The target was the addiction module toxin RelE.

Target sequence: MVTEWSIETYETSGGSKPVDEFIQKQQPKTIAKIIHHNILLRQYGNRLGMPHAKNLGSGLFELRIRGKEEIRIFYCFKQKTVFLLHAFKKQTRKTPQRELEVALKRIEELLT

Starting binder sequence: QSAIEKLLELFRIVFSGKGSASDYADRKRLVREYVARLAGEEFSGSSSFYAKYYGKLAEGLLEMLDDREEEAQ

Predicted structure:
Amino acid sequence: MVTEWSIETYETSGGSKPVDEFIQKQQPKTIAKIIHHNILLRQYGNRLGMPHAKNLGSGLFELRIRGKEEIRIFYCFKQKTVFLLHAFKKQTRKTPQRELEVALKRIEELLT
Amino acid sequence: QSAIEKLLELFRIVFSGKGSASDYADRKRLVREYVARLAGEEFSGSSSFYAKYYGKLAEGLLEMLDDREEEAQ
């Protein structure tokens, strides 16, 4: 039996799922790329590395969907589940601090 | 064959190497057939994450194949 990671998306206290909403708004080709990377993440878990994933330290990881549109999804691990915390389109070479702060707040909520 | 294995097979078809025009036509046909089968299946657990996106998945995969065919010409 192959052990695969489960994928969940962060849910706000109000019941919305911002990552799901973000993905659903993307163009079809971008959605296909996001799905592909999520399958890789489900299959490899914490072994998924560059160029697809980056370890940011302190249990935070970045999934990198590259191409015409640059998509980033912050995630973490809890037990055998990957939690997708925050997704955004990268507009600059450096990740804006506000995007990182969103993910850090959400990871704190999950791990406490 | 699980839904995750079927999805992996779809991406393998799309990311196959350079081919002739008839090879790309065959790949597009296979993508359409595979996505139709996936859309007709019930998924549980972590597979449900993907089910909500099948409506756009076929469009996206076919667009990727069109891009790859154009790049090969």

All structures and binding effects described here were computed, and none was measured.

Step 1 made three changes to the starting binder, the first reference: p.Leu8Tyr, p.Ser46Asn and p.Met64Ala. Leu8, in helix 1, had rested on the target's Ile39 and Met64, in helix 3, on its Lys29, while the loop residue Ser46 had no steady partner. The predicted effect on affinity was strongly detrimental, and the set was dropped. Tyr8 added the target's Gln43, Asn46 hydrogen-bonded to its Ile7 backbone, and Ala64 still met its Lys29. Losing methionine's long nonpolar chain may have hurt, but no change was isolated.

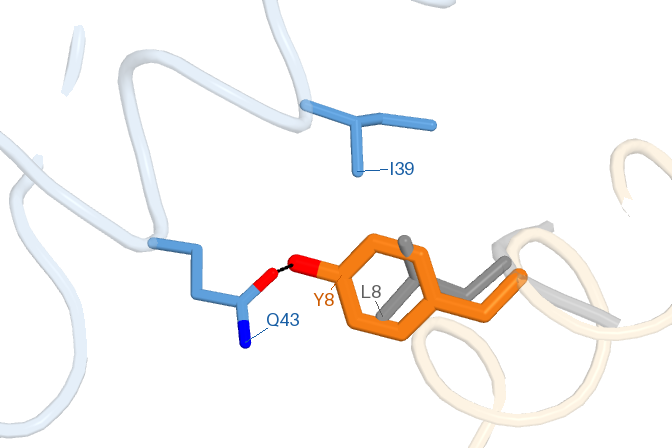
The p.Leu8Tyr change beside the target's Ile39 and Gln43, with the old side chain gray, the new one orange and target residues blue. Throughout, dashed lines are the polar contacts of just the one model drawn; the discussion ignores those that don't recur across predictions.

Step 2 tried p.Phe15Asp, replacing a helix 1 ring that lay against the target's His36. This was predicted to impair binding, so the reference stood. Asp15 found no lasting contact, and the binder's Ile4 and Phe11 lost some of theirs. A carboxylate, which is costly to shield from water, may have been a poor neighbour for this largely nonpolar patch.

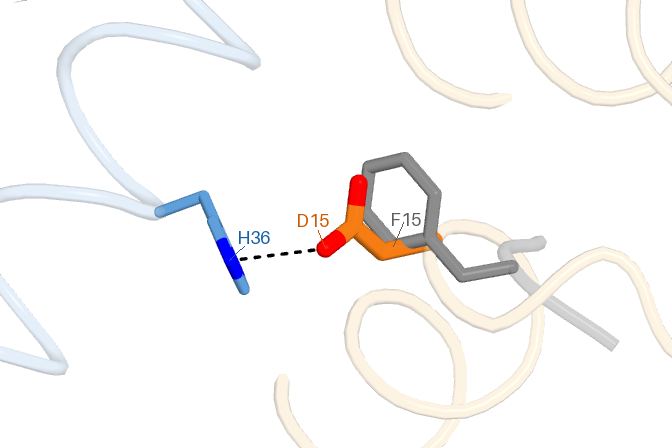
The p.Phe15Asp change with the target's His36.

Step 3 introduced p.Glu59Gln in helix 3, where the glutamate touched the target's Pro28. What came out was a predicted improvement in binding, and this became the reference. Gln59 kept the same contact. Proline offers no charge to pair with, so a neutral amide may have sat there more easily, though the contacts showed no clear gain.

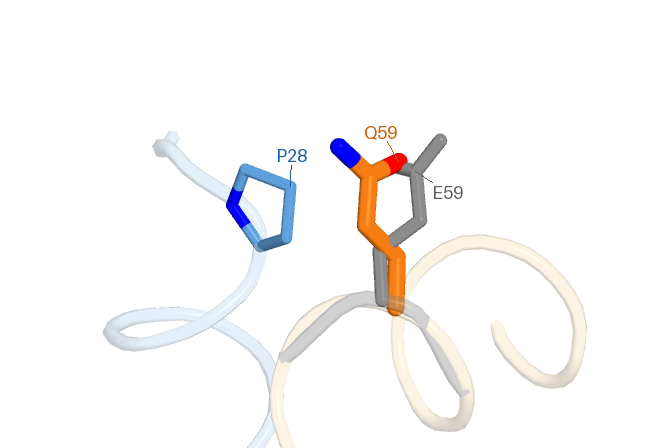
The p.Glu59Gln change with the target's Pro28.

Step 4 examined p.Met64Thr, at a methionine now lying along the target's Lys29 and Lys33. The result was a large predicted loss relative to the reference, which stayed. Thr64 only grazed the target's Lys29. Lysines have long hydrocarbon stems beneath their charges, and a short, branched threonine probably could not cover them as methionine had.

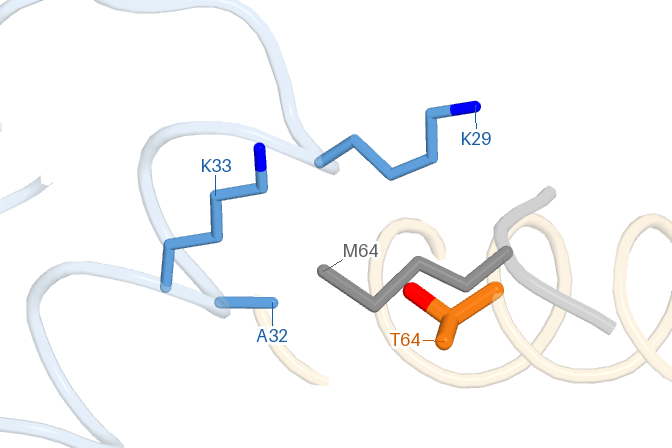
The p.Met64Thr change with the target's Lys29, Ala32 and Lys33.

Step 5 was p.Tyr53His, at a helix 3 ring nestled among the target's Ile23, Gln24, Ile31 and Ile35. The expected effect on affinity was detrimental, and tyrosine stayed. His53 held on to the target's Ile23 and Gln24 but missed the other isoleucines. The smaller, more polar ring apparently gave up hydrophobic contact without forming a bond to make up for it.

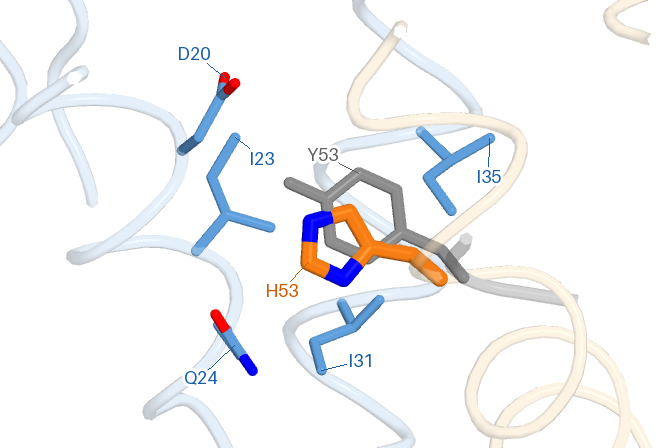
The p.Tyr53His change with the target's Asp20, Ile23, Gln24, Ile31 and Ile35.

Step 6 combined p.Tyr50Phe, p.Lys52Arg and p.Leu62Val, all in helix 3. Tyr50 had sat against the target's Ile35, Asn38, Ile39 and Arg42, Lys52 had formed a salt bridge with its Asp20, and Leu62 had no regular contact. Together the changes were predicted to improve binding, and all three entered the reference.

Phe50 kept the old partners and added the target's Ile7. Arg52 kept the salt bridge and gained a backbone hydrogen bond with the target's Gln24, despite nearing its positively charged Lys17. Val62 stayed off the interface, while the binder's Tyr53 gained a hydrogen bond to the target's Asp20. Shedding a hydroxyl among isoleucines and offering aspartate a broad guanidinium group were both plausible benefits, but the credit could not be divided.

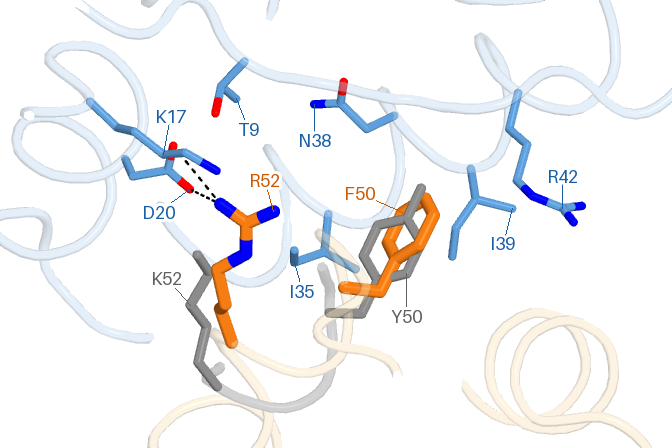
The p.Tyr50Phe and p.Lys52Arg changes with target residues including Lys17, Asp20, Ile35, Ile39 and Arg42.

Step 7 put p.Met64Thr into this new reference, where Met64 still spanned the target's Lys29 and Lys33. What came back was a computed decline in binding, and the change was set aside. Thr64 again only brushed the target's Lys29, suggesting the same shortage of reach.

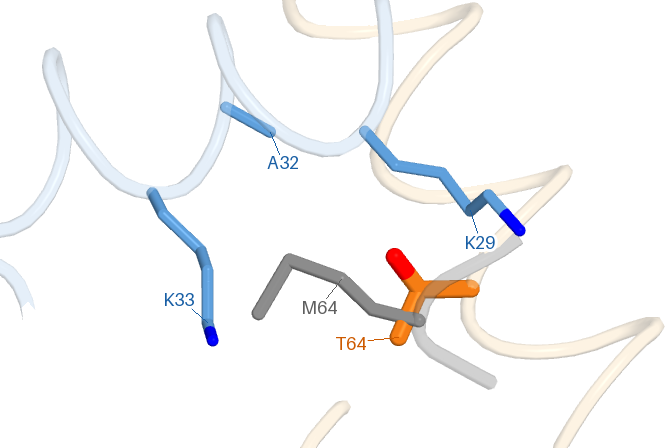
The p.Met64Thr change with the target's Lys29, Ala32 and Lys33.

Step 8 looked at p.Ser47Met, in the loop before helix 3, where the serine had no settled partner. Predicted binding was about level with the reference, which was kept. Met47 made only glancing contact with the target's Arg42, so it seemed to add little and displace little.

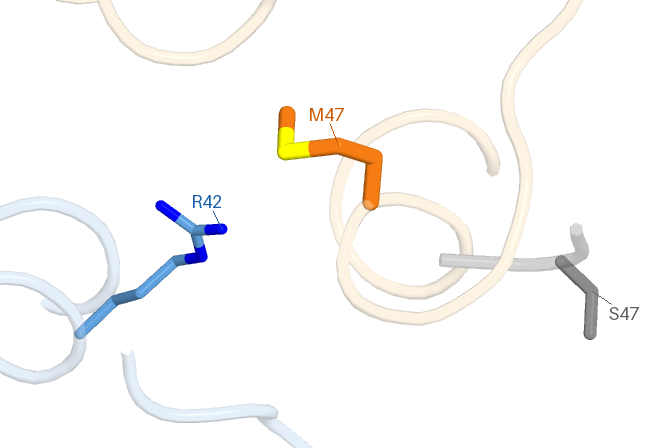
The p.Ser47Met change near the target's Arg42, with the old binder laid onto the new pose.

Step 9 made p.Arg52His, at the arginine that paired with the target's Asp20, bonded to its Gln24 and lay near its Lys17. The computed effect on affinity was detrimental, so arginine remained. His52 had no persistent contact, and the binder's Tyr53 also lost its bond to the target's Asp20. Shorter and mostly uncharged, histidine was probably unable to sustain the salt bridge.

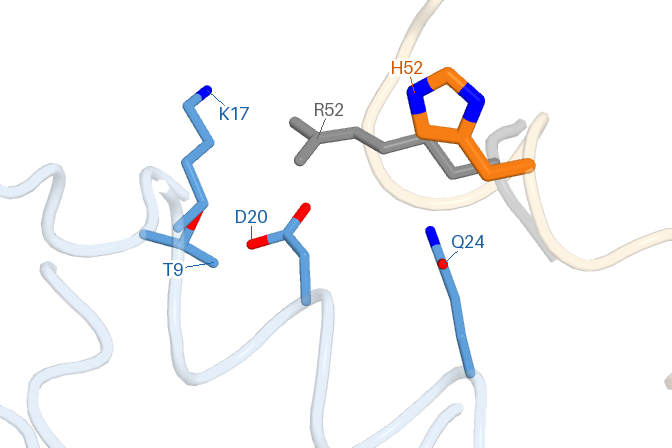
The p.Arg52His change with the target's Thr9, Lys17, Asp20 and Gln24.

Step 10 tested p.Phe15Ala, again replacing the ring beside the target's His36. It was predicted to improve binding, and the variant became the reference. Ala15 had no steady contact, but others shifted: the binder's Ile4 moved from the target's Arg42 to its Gln43, Leu8 met its Leu40, and Phe43 met its Arg42, while Leu7 and Phe11 each lost some contact. Removing the bulky ring may have let helix 1 settle differently, and alanine, unlike aspartate, favored the helix and brought no charge.

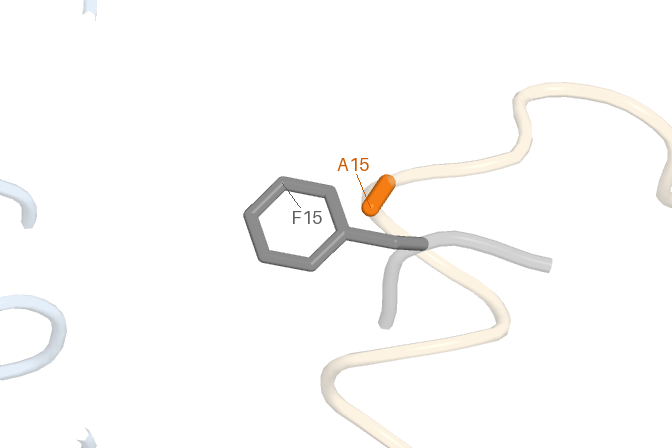
The p.Phe15Ala change, with the old binder laid onto the new pose and no target residue close enough to draw.

Step 11 returned to p.Tyr53His, with the tyrosine now hydrogen-bonded to the target's Asp20 and touching its Ile23 and Ile35. The prediction was no real shift in binding, and the reference was unchanged. His53 lost the target's Ile35 but kept its Ile23, met its Gln24 and preserved the bond to its Asp20. That bond, absent in step 5, may explain why histidine was tolerated here.

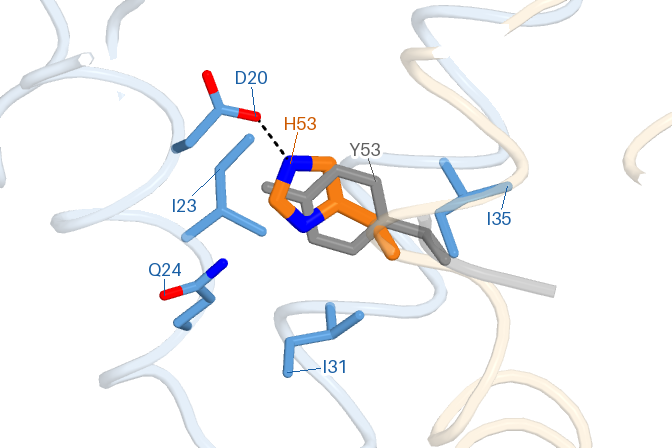
The p.Tyr53His change with the target's Asp20, Ile23, Gln24, Ile31 and Ile35.

Step 12 brought together p.Ile4Leu, p.Arg12Thr and p.Met64Thr. Ile4 had touched the target's Gln43, Arg12 in helix 1 had no steady partner, and Met64 had covered the target's Lys29, Ala32 and Lys33. Modelled binding fell far below the reference, and none was kept. Leu4 added the target's Ile39, Thr12 made no regular contact, and Thr64 scarcely reached its Lys29. Position 64 was a likely contributor, given the earlier steps, though not necessarily the only one.

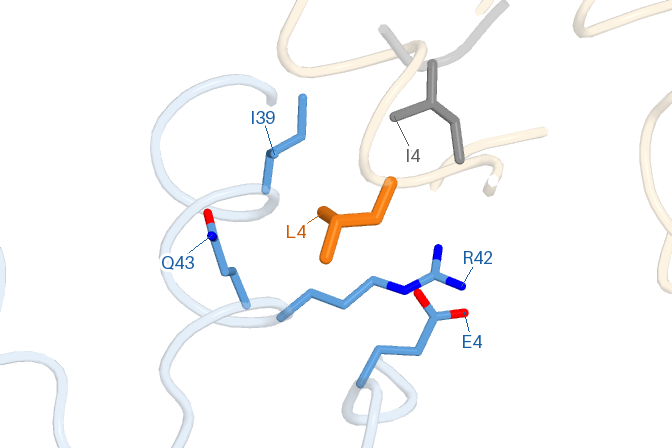
The p.Ile4Leu change with the target's Glu4, Ile39, Arg42 and Gln43, the old binder laid onto the new pose.

Step 13 grouped p.Phe43Glu, p.Phe50Asn and p.Gln59Val. Phe43, in helix 2, had leaned on the target's Arg42, Phe50 on its Ile7, Ile35, Asn38, Ile39 and Arg42, and Gln59 on its Pro28. The predicted effect on affinity was detrimental, and the group was discarded. Glu43 lost contact, Asn50 retained only the target's Ile35, and Val59 still met its Pro28. Trading two aromatic rings for smaller polar groups probably left hydrophobic surface uncovered, although neither was tested alone.

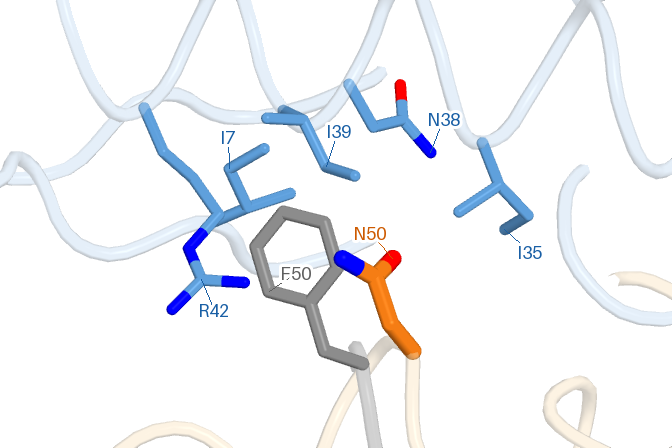
The p.Phe50Asn change with the target's Ile7, Ile35, Asn38, Ile39 and Arg42.

Step 14 applied p.Phe43Gln, p.Phe49Tyr and p.Glu63Leu. Phe43 had contacted the target's Arg42. In helix 3, Phe49 had sat among the target's Ile7, Thr9, Ile23, Ile35, Asn38 and Leu84, and Glu63 beside its Pro28 and Lys29. The trio was predicted to impair binding severely and was not adopted. Gln43 came away from the target, Tyr49 hydrogen-bonded to its Asn38 but lost its Ile35, and Leu63 kept the old contacts. A hydroxyl in a greasy pocket, a missing ring or the loss of an acid near lysine could each have contributed.

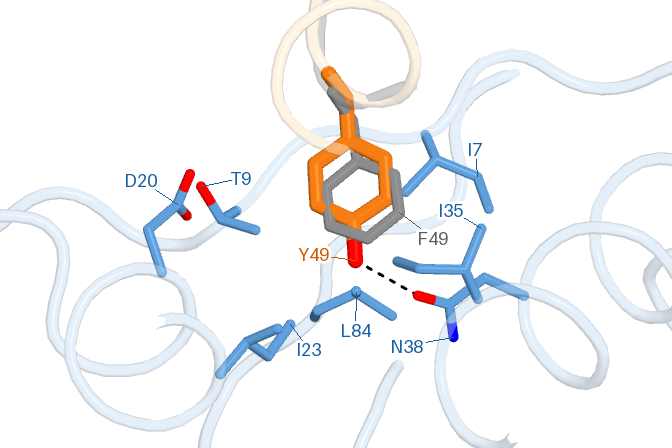
The p.Phe49Tyr change with target residues including Ile7, Ile23, Ile35, Asn38 and Leu84.

Step 15 introduced p.Met64Thr by itself, at the methionine covering the target's Lys29, Ala32 and Lys33. What followed was a predicted decline in binding, and methionine stayed. Thr64 just skimmed the target's Lys29, and the contacts gained in step 10 disappeared. Side-chain length again seemed to matter.

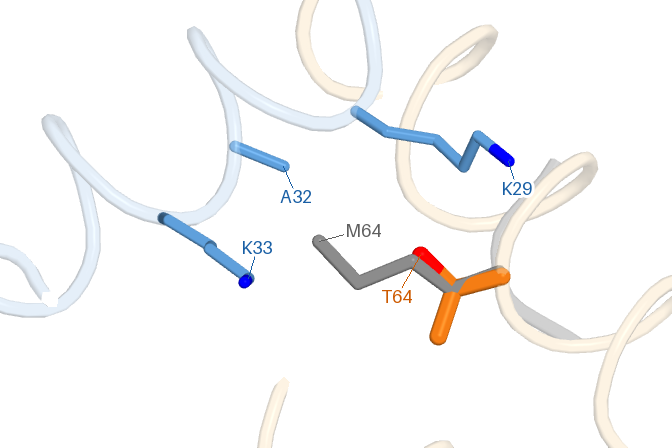
The p.Met64Thr change with the target's Lys29, Ala32 and Lys33.

Step 16 examined p.Leu8Phe, p.Ser47Asp and p.Arg52Val. Leu8 had rested on the target's Leu40, Ser47 by now hydrogen-bonded to its Ile7 backbone, and Arg52 paired with its Asp20. The outcome was a large computed loss of binding, so the reference held. Phe8 switched to the target's Ile39, Asp47 formed a salt bridge with its Arg42 but approached its like-charged Glu4, and Val52 only grazed its Gln24. Losing the Asp20 pairing was a likely cost, as in step 9, but the other changes could have added to it.

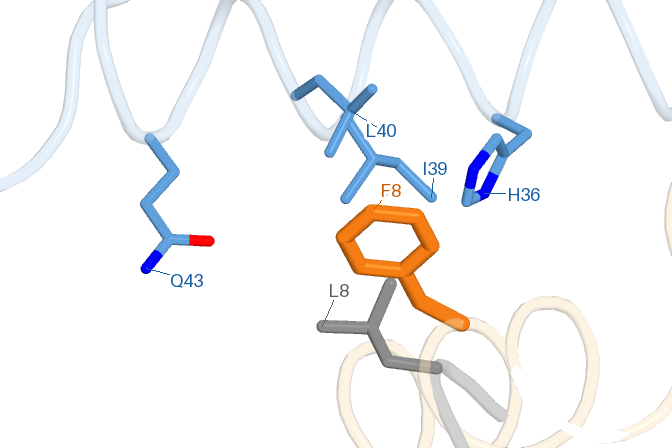
The p.Leu8Phe change with the target's His36, Ile39, Leu40 and Gln43, the old binder laid onto the new pose.

Step 17 made p.Leu8Arg, p.Phe43Thr and p.Ser47Asn, at residues that had engaged the target's Leu40, Arg42 and Ile7 backbone, respectively. The expected effect on affinity was detrimental, and the changes were left behind. Arg8 hydrogen-bonded to the target's Gln43, Asn47 bonded to the backbone of its Trp5 and Ile7, and Thr43 had no stable partner. The added polar bonds perhaps failed to repay the nonpolar contact lost at binder positions 8 and 43.

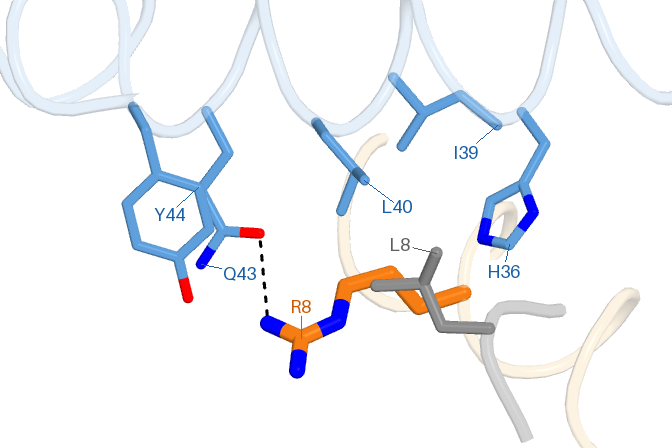
The p.Leu8Arg change with the target's His36, Ile39, Leu40, Gln43 and Tyr44.

Step 18 revisited p.Ser47Met, with the serine bonded to the backbone of the target's Ile7. This was predicted to impair binding greatly, and serine was retained. Met47 only brushed the target's Arg42, and the contacts gained in step 10 were lost. In step 8 the serine had no such bond to give up, whereas here methionine apparently removed a useful anchor.

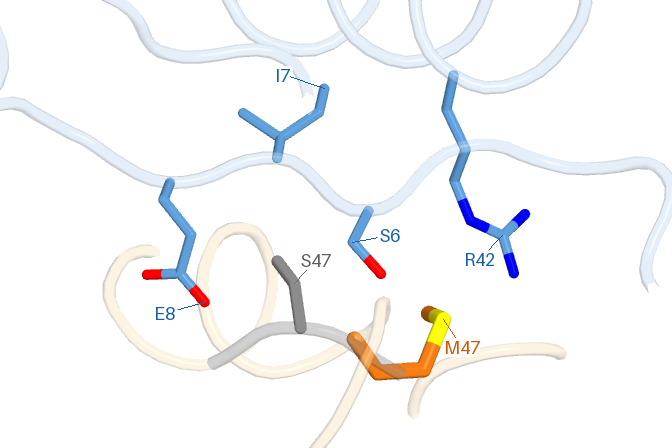
The p.Ser47Met change with the target's Ser6, Ile7, Glu8 and Arg42.

Step 19 introduced p.Arg12Thr alone, at a residue with no steady hold on the target. The prediction was a steep decline in binding, and the reference stood. Thr12 had no steady hold either, and the contacts did not explain the result. Threonine's weaker preference for helices, or the lost charge, may have unsettled helix 1.

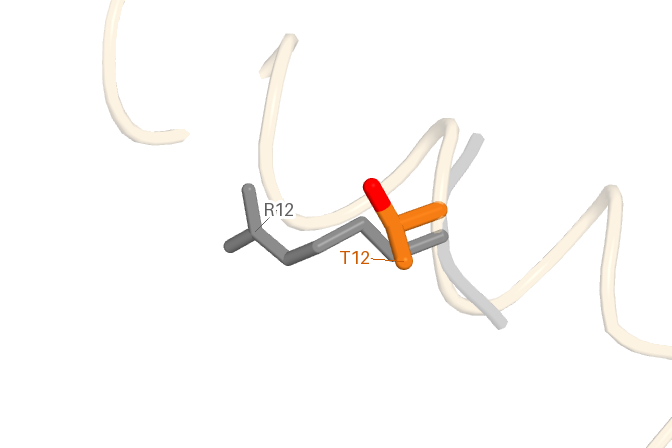
The p.Arg12Thr change, with no target residue close enough to draw.

The best design overall was the one from step 10, carrying p.Phe15Ala, p.Tyr50Phe, p.Lys52Arg, p.Glu59Gln and p.Leu62Val. It was predicted to bind far better than the start, with a confidently modelled interface.

Final binder sequence: QSAIEKLLELFRIVASGKGSASDYADRKRLVREYVARLAGEEFSGSSSFFARYYGKLAQGLVEMLDDREEEAQ

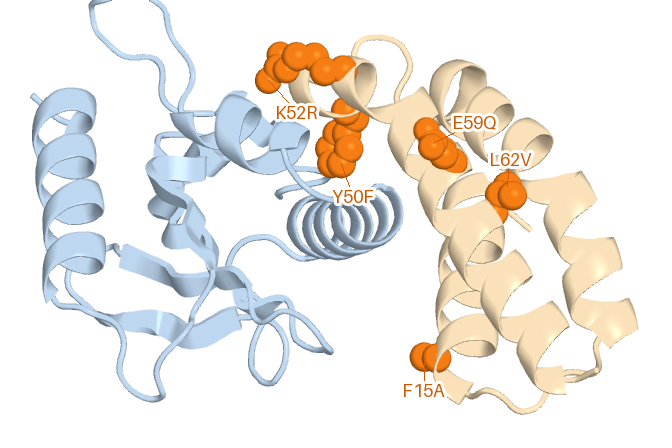
The final complex, with the target pale blue, the binder pale orange and side chains that differ from the start as orange spheres.

The predictions favored a binder that laid helix 3 across the target's hydrophobic surface. Phe49 and Phe50 covered the patch around the target's Ile7, Ile23, Ile35, Ile39 and Leu84, with Leu57 alongside on its Ala32 and Ile35. The target's Asp20 was best served by a long, positive side chain at binder position 52 and a hydrogen-bonding ring at 53. Further along, the predictions favored neutral glutamine at 59 beside the target's Pro28, and long, nonpolar methionine at 64 across its Lys29, Ala32 and Lys33, with the binder's Asp67 pairing with that Lys29.

Elsewhere on the binder, Ile4, Leu8, Phe11 and Phe43 supplied supporting nonpolar contact. The predictions preferred small, uncharged alanine at 15, arginine at 12, and serine at 47 once it bonded to the target's backbone. They argued against shortening 52 or 64, placing an acid at 15 or threonine at 12, and, on the weaker evidence of combined changes, making 43, 49 or 50 more polar.